How does a small protein hold on to a surface that is both greasy and charged? That was the problem posed by our target, a hydrolase, or possibly one domain of it. Its largely helical site mixed leucines, isoleucines and aromatic rings with lysines, arginines and acids, so a partner had to cover hydrocarbon without stranding a charge away from water.

The target sequence was: MATLRAPRPERATSMPERIYLAGPMSPASFGLSEAPSDWDWNHPAFNRLAAQYRAQGYEVVNPAELDAEAGDVGDLEWHEYLRRDIKVLADCTRIVMLPGWHNSKGARLEHYIASELGFEVDYL

Our series of variants began from this 68-residue minibinder: GFEEAARELREVGERYPVLAEDAANALEIGEELARTLRSSGRNYTEKQIADFIYFMIELLLEKYEEMQ

The predicted pose of the binder on its target:
């Protein structure tokens, strides 16, 4: 008898699908040469989507929350985000690409990795 | 394979000093990715792991061109 709504047996029964959110954060990814003093690093968009997916029953890895918890809002380059998050990314099964992700080297790399690992990929 | 890709990435940092820190960081990412995937219990190939490094080289060279 299969565990209901949990198609993969790698964890406890009925584990929700784990989603990774990827997309632009830096001013450069939005075509800006410098950060405005009130730049929000696109965190409101990430946080809104995390809430929406969690309400649907998904587990969500939200890089904006990771940054806020670590106190590193806006100070990381794409490679620093990936180094921090690579193990968590490998544990996900779905990646959601926020609008403008093509302009983010970190998001493009995460997209490449997720695609090679066979994730479900959603484009917003 | 991986060793060849890693050597090419180091050479990017040597050829373009402005990218030296980025290349070193990318190499560390590639090594961590390789460790993670090799320990994952999934059937990832050395070519797939090396291709991640080649993709990072593309991104670094793109950054260099943007700086010119």
């Amino acid at each position: 008898m299969a565990t209901l709504r949990a198609p993969r047996p790698e964890r406890a029964t009925s584990m929700p699908e784990r989603i990774y959110l990827a997309g632009p954060m830096s001013p450069a990814s939005f075509g800006l040469s410098e950060a405005p003093s009130d730049w929000d690093w696109n965190h409101p968009a990430f946080n809104r989507l995390a809430a929406q997916y969690r309400a649907q029953g998904y587990e969500v890895v939200n890089p904006a929350e990771l940054d806020a918890e670590a106190g590193d809002v806006g100070d990381l380059e794409w490679h620093e985000y990936l180094r921090r998050d690579i193990k968590v990314l490998a544990d996900c099964t779905r990646i959601v690409m926020l609008p403008g992700w093509h302009n983010s080297k970190g998001a493009r790399l995460e997209h490449y990795i997720a695609s090679e690992l066979g994730f479900e990929v959603d484009y917003l | 394979g991986f060793e060849e890709a890693a050597r090419e990435l180091r050479e990017v940092g040597e050829r373009y000093p402005v990218l030296a820190e980025d290349a070193a960081n990318a190499l560390e990412i590639g090594e961590e990715l390789a460790r993670t995937l090799r320990s994952s219990g999934r059937n990832y190939t050395e070519k797939q792991i090396a291709d991640f490094i080649y993709f990072m080289i593309e991104l670094l060279l793109e950054k260099y061109e943007e700086m010119q």

The binder's second helix lay along the target from W78 to K87 and reached I113 and L117, while its third helix faced the stretch from K105 to I113. Every structure and binding effect I describe was computed, not measured. Each mutation was made in the best design up to that point, which I will call the working design.

When L59G was introduced into the starting binder, predicted binding declined sharply. L59, on the third helix, had rested against the target's K105, and with glycine there the binder could not be placed reliably. Glycine removes the side chain and makes a helix more flexible, and either could have done the damage.

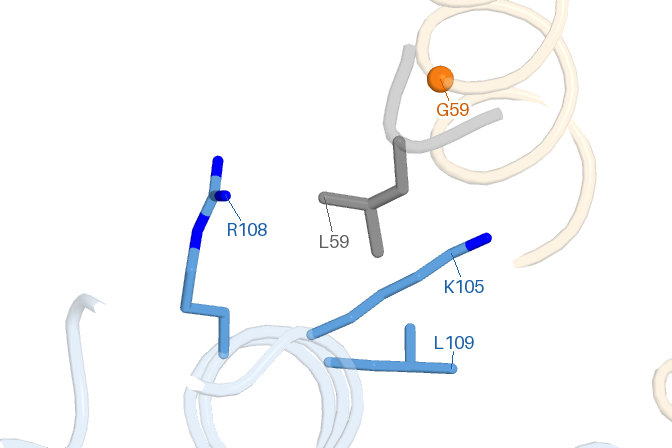
The L59G site near target K105, R108 and L109, with the old side chain in gray, the new residue in orange and target residues in blue. These views use one predicted model apiece and draw its polar contacts as dashes; a bond that most other predictions lack is treated as absent in the text.

One would expect the next design, E62N, to bind far more weakly than the starting binder. The binder's E62 had formed salt bridges with target K105 and R108, and the variant had no dependable bound structure. Asparagine is shorter and neutral, so it presumably could not satisfy that positive patch.

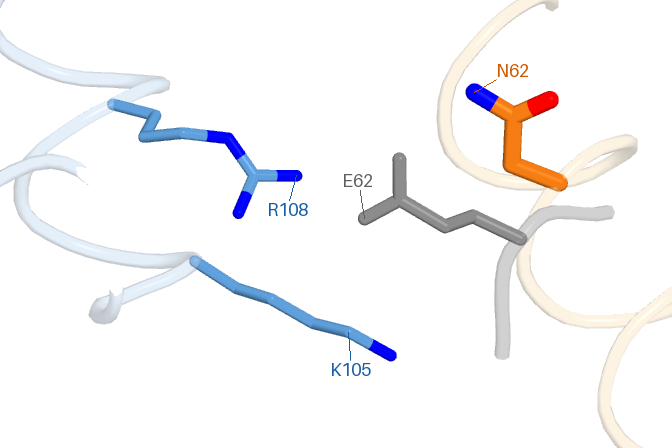
E62N beside target K105 and R108.

With D51L engineered into the binder, the target was predicted to find it a looser partner. D51, on the third helix, had only grazed target Y112. The leucine variant gave no trustworthy complex, and so faint an original contact did little to explain the loss.

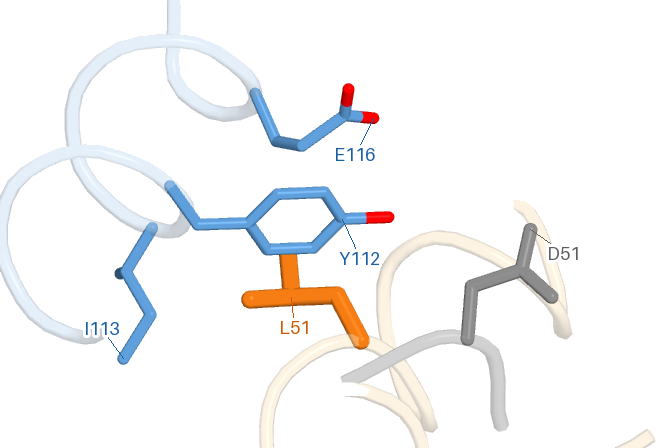
D51L laid onto the earlier design's pose, with target Y112, I113 and E116.

When D51N was introduced at the same position, predicted binding improved, and this became the working design. Asparagine settled against the target's Y112, which aspartate had hardly reached. Elsewhere, binder D22 gained a hydrogen bond and packing with target H79, and binder L59 met target W78. Leucine had also removed the charge, so neutrality alone was not enough; the position seemed to suit a small, polar amide.

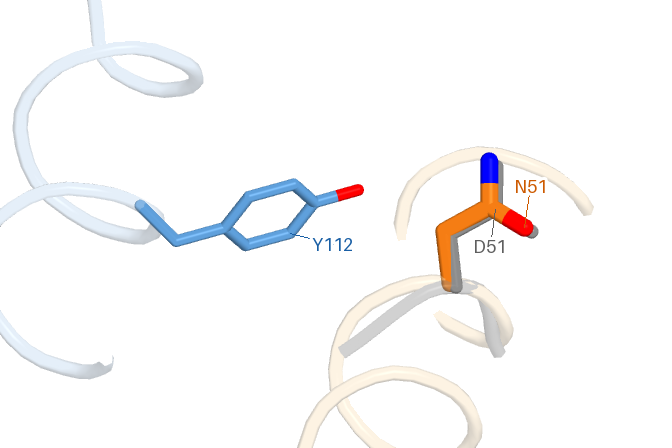
D51N beside target Y112.

Compared with that working design, the S40L variant was expected to bind more tightly, and it was carried forward. Serine, on the second helix, had made no lasting contact, whereas leucine reached target A90 and D91. Binder T36 also met target K87, and binder R42 and Q48 formed hydrogen bonds to the backbone of target A90 and E116, respectively. In exchange, binder D22 let go of H79 and binder I29 of R83. The larger side chain probably helped seat this end of the binder.

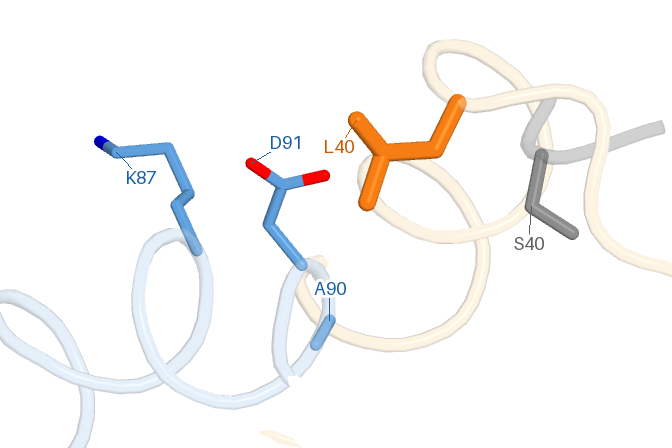
S40L with target K87, A90 and D91, the old binder laid onto the new pose.

Engineering in R42M gave the target a far looser predicted partner. The binder's R42, in the loop between the two contacting helices, had donated a hydrogen bond to the backbone of target A90. Methionine cannot do that, and it found no stable contact. Binder L40 also lost target D91, although I29 regained R83. The loop and its surroundings may have shifted, but these contacts did not establish the hydrogen bond as the cause.

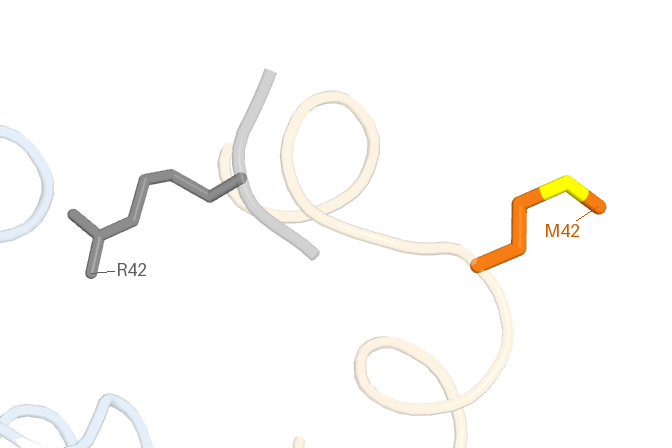
R42M, the old binder laid onto the new pose, with no target residue close enough to draw.

When F52I went into the working design, modelled binding improved greatly. On the third helix, phenylalanine had lain against target L109, Y112 and I113; isoleucine kept Y112 and I113 and exchanged L109 for E116. Binder D22 recovered its contacts with target H79, though near the like charge of E77, while binder L33 lost I113 and L40 lost A90. A compact, branched hydrocarbon may have let the helices fit together better than the ring had. The working design now carried D51N, S40L and F52I.

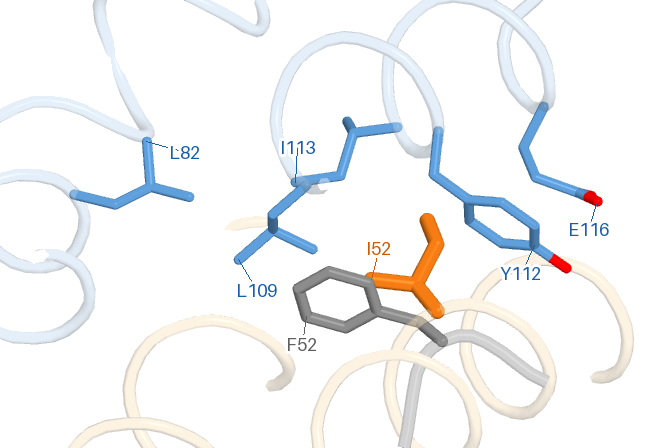
F52I among target L82, L109, Y112, I113 and E116.

One would expect the E28Q variant to bind about as tightly as this working design, so it was not kept. Glutamate on the second helix had made a salt bridge with target R83. Glutamine stayed against that arginine and formed a hydrogen bond, apparently an adequate substitute for the charge pair.

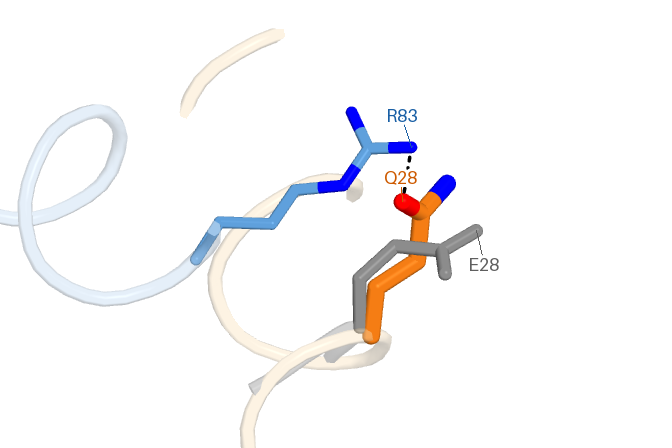
E28Q beside target R83.

With N25E, the target was predicted to find an essentially unchanged partner. The binder's N25 had hydrogen-bonded to target H79 and R83; glutamate touched both but lost those bonds. Meanwhile binder E32 gained a salt bridge with R83, and the positive charge of binder R35 came close to that same arginine. Gains and losses may have cancelled, and N25 stayed.

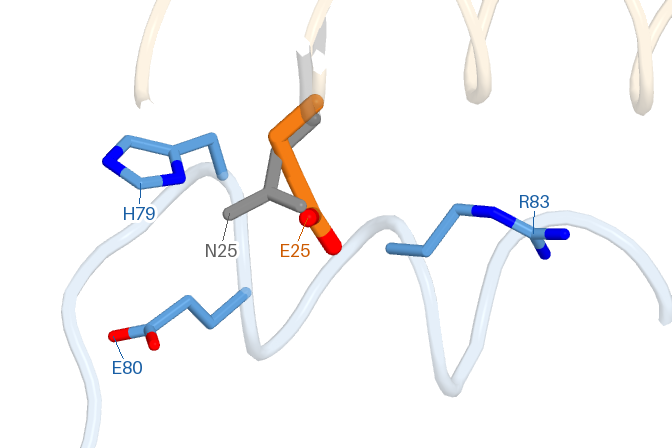
N25E with target H79, E80 and R83.

When L60E was introduced, computed binding fell steeply. Leucine on the third helix had leaned on target W78. Glutamate kept that contact and even added a hydrogen bond, but binder D22 lost its hold on target H79, while L40 regained A90. Why did a new hydrogen bond not help? Most likely it could not repay the cost of drawing a carboxylate out of water into a greasy position.

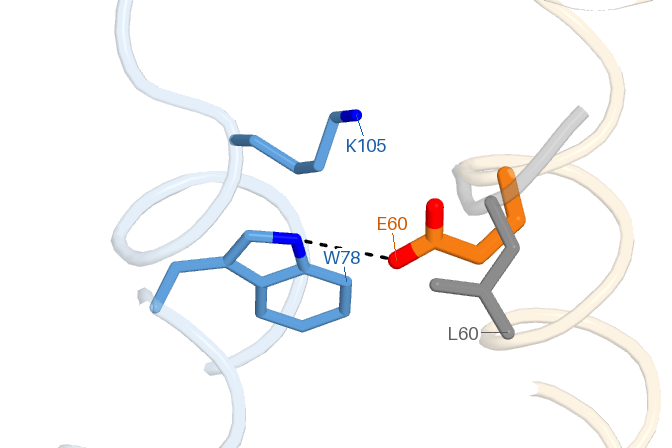
L60E with target W78 and K105.

The Q48M design was expected to bind about as tightly as the working design, and it was set aside. Glutamine on the third helix had hydrogen-bonded to the backbone of target E116, and methionine lay against that residue instead. Here, nonpolar contact seemed a fair trade for a polar bond.

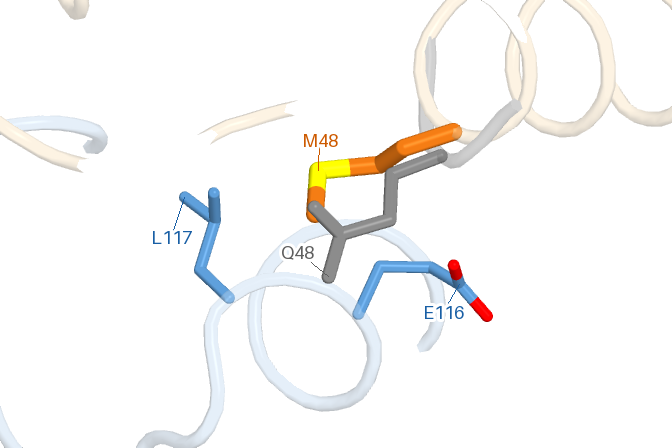
Q48M near target E116 and L117.

Building in R42V left the binder a similar partner in the predictions. Its arginine had by now been bonding to the backbone of target A90 and C92, and valine made no persistent contact. Recall that methionine had also lost contact and fared much worse, though before F52I was present. Those backbone bonds were evidently dispensable here, and the contacts did not settle why the two replacements differed. R42 was retained.

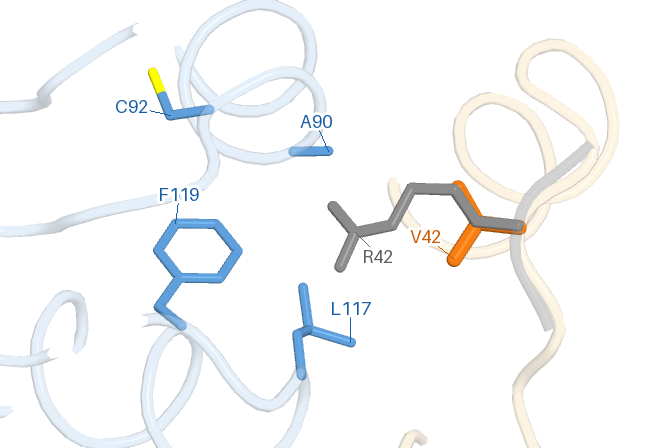
R42V with target A90, C92, L117 and F119.

When E28D was introduced, predicted binding held steady, and the working design stood. The shorter acid preserved both the packing and the salt bridge with target R83. Elsewhere, binder D22 moved away from target E77, and binder M56 lost W78. Taken with glutamine, this suggested that position 28 tolerated changes in either length or charge.

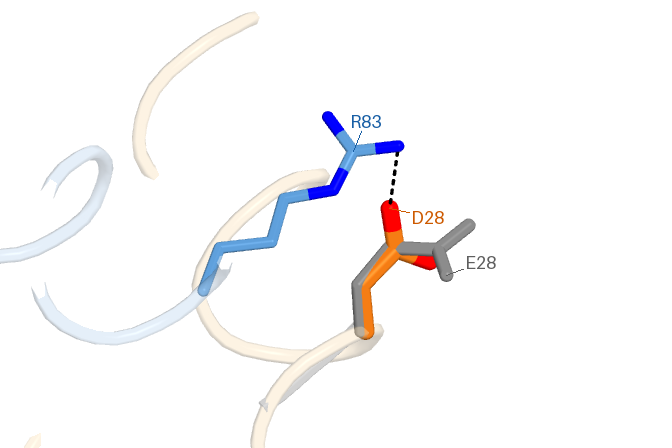
E28D beside target R83.

One would expect the I52D variant to bind far more weakly than the working design. The binder's isoleucine had nestled among target Y112, I113 and E116, and with aspartate no convincing complex emerged. An acid there would face both hydrophobic neighbors and another negative charge, a plausible reason for so large a loss.

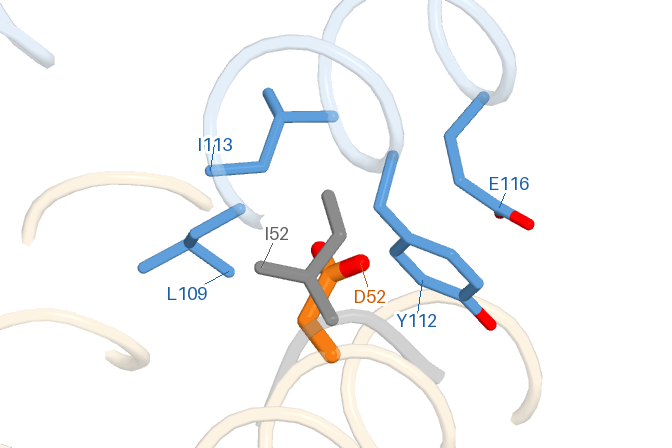
I52D among target L109, Y112, I113 and E116.

With D22T in the binder, the target was predicted to find it neither a tighter nor a looser partner. Threonine, on the second helix, kept aspartate's hydrogen bond and packing with target H79, added W78 and removed the negative charge near E77. Binder M56 lost W78, however, which may have offset the benefit. The mutation was not adopted.

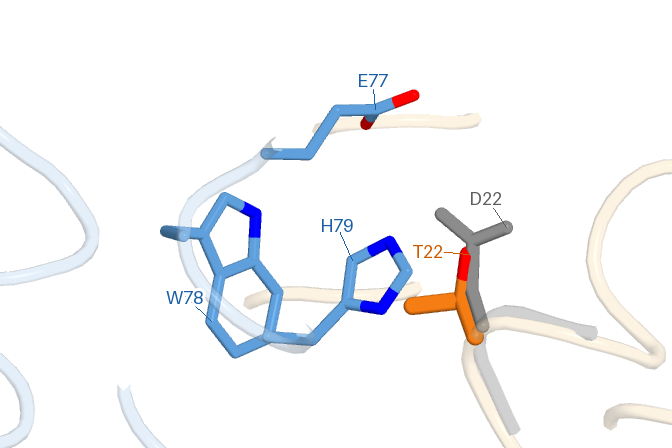
D22T with target E77, W78 and H79.

When L33P was introduced, modelled binding dropped severely. The binder's leucine had sat against target I86, and the proline variant had no reliable placement. Proline lacks the backbone hydrogen that a helix needs, so it probably distorted the second helix as well as removing a hydrophobic contact.

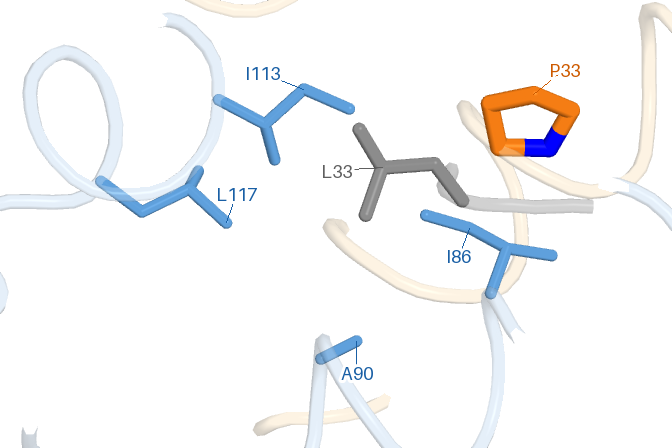
L33P laid onto the earlier design's pose, with target I86, A90, I113 and L117.

The E32G variant was expected to bind roughly as well as the working design, and it was not carried forward. The binder's glutamate had lain along target I86 and K87, while glycine only brushed I86. The starting design's salt bridge from E32 to K87 was already absent, so perhaps this side chain had little left to contribute.

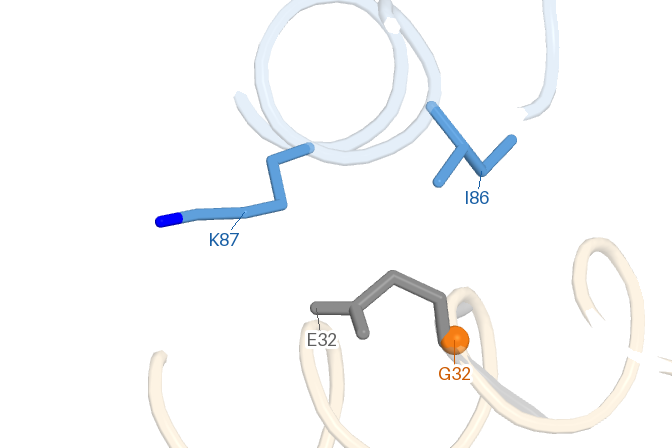
E32G near target I86 and K87.

Engineering in D22H offered the target much the same predicted partner, and D22 remained. Histidine still touched target H79, but it gave up the hydrogen bond along with the like-charge approach to E77. Binder A26 and I29 gained contact with target W78. As with threonine, relieving that apparent repulsion brought no net advantage.

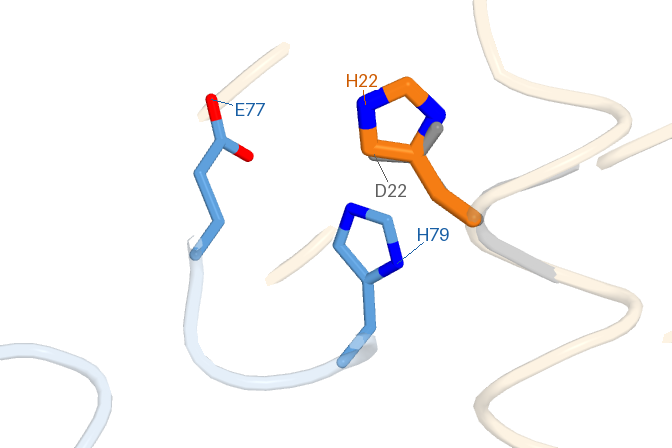
D22H with target E77 and H79.

When E21K was introduced, computed binding stayed level, and the mutation was left out. Glutamate on the second helix had sat near the target's E80, and lysine turned that like-charge pairing into a salt bridge. You might have counted on a gain, but water screens exposed charges, which may be why the reversal mattered so little.

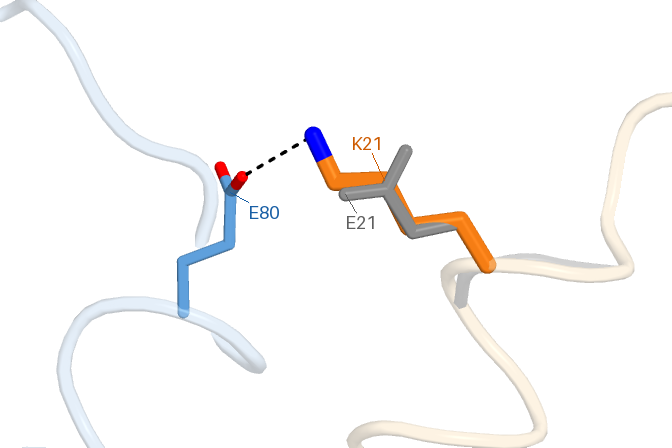
E21K beside target E80.

The best design overall therefore carried S40L, D51N and F52I, and it was predicted to bind far better than the start, with a confidently modelled interface.

Its sequence was: GFEEAARELREVGERYPVLAEDAANALEIGEELARTLRSLGRNYTEKQIANIIYFMIELLLEKYEEMQ

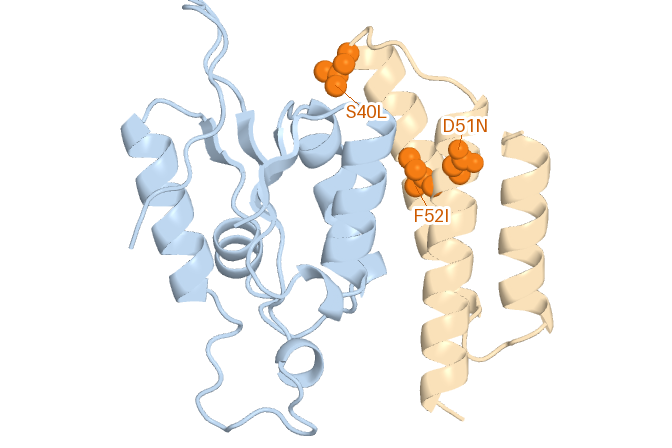
The whole final complex, with the target pale blue, the binder pale orange and the side chains that differ from the start as orange spheres.

So what did this target want from a binder? The predictions favored a hydrophobic center spread over two helices. On the binder's third helix, that meant isoleucine rather than phenylalanine at 52, against target Y112 and I113, and leucines at 59 and 60, against W78. On the second, it meant leucine at 33 against I86 and at 40 near D91. Binder I29, L37, F55 and M56 filled out that surface, although no mutation tested them.

Around the center, the predictions favored a small neutral amide at 51 and an acid at 62, facing the target's K105 and R108 patch. Binder positions 21, 22, 25, 28, 32 and 48 accepted the replacements tried, while 42 tolerated valine in one background and fared badly with methionine in another. What the predictions argued against was an acid at 52 or 60, leucine at 51, asparagine at 62, and trading a contacting leucine for a helix breaker, whether glycine at 59 or proline at 33.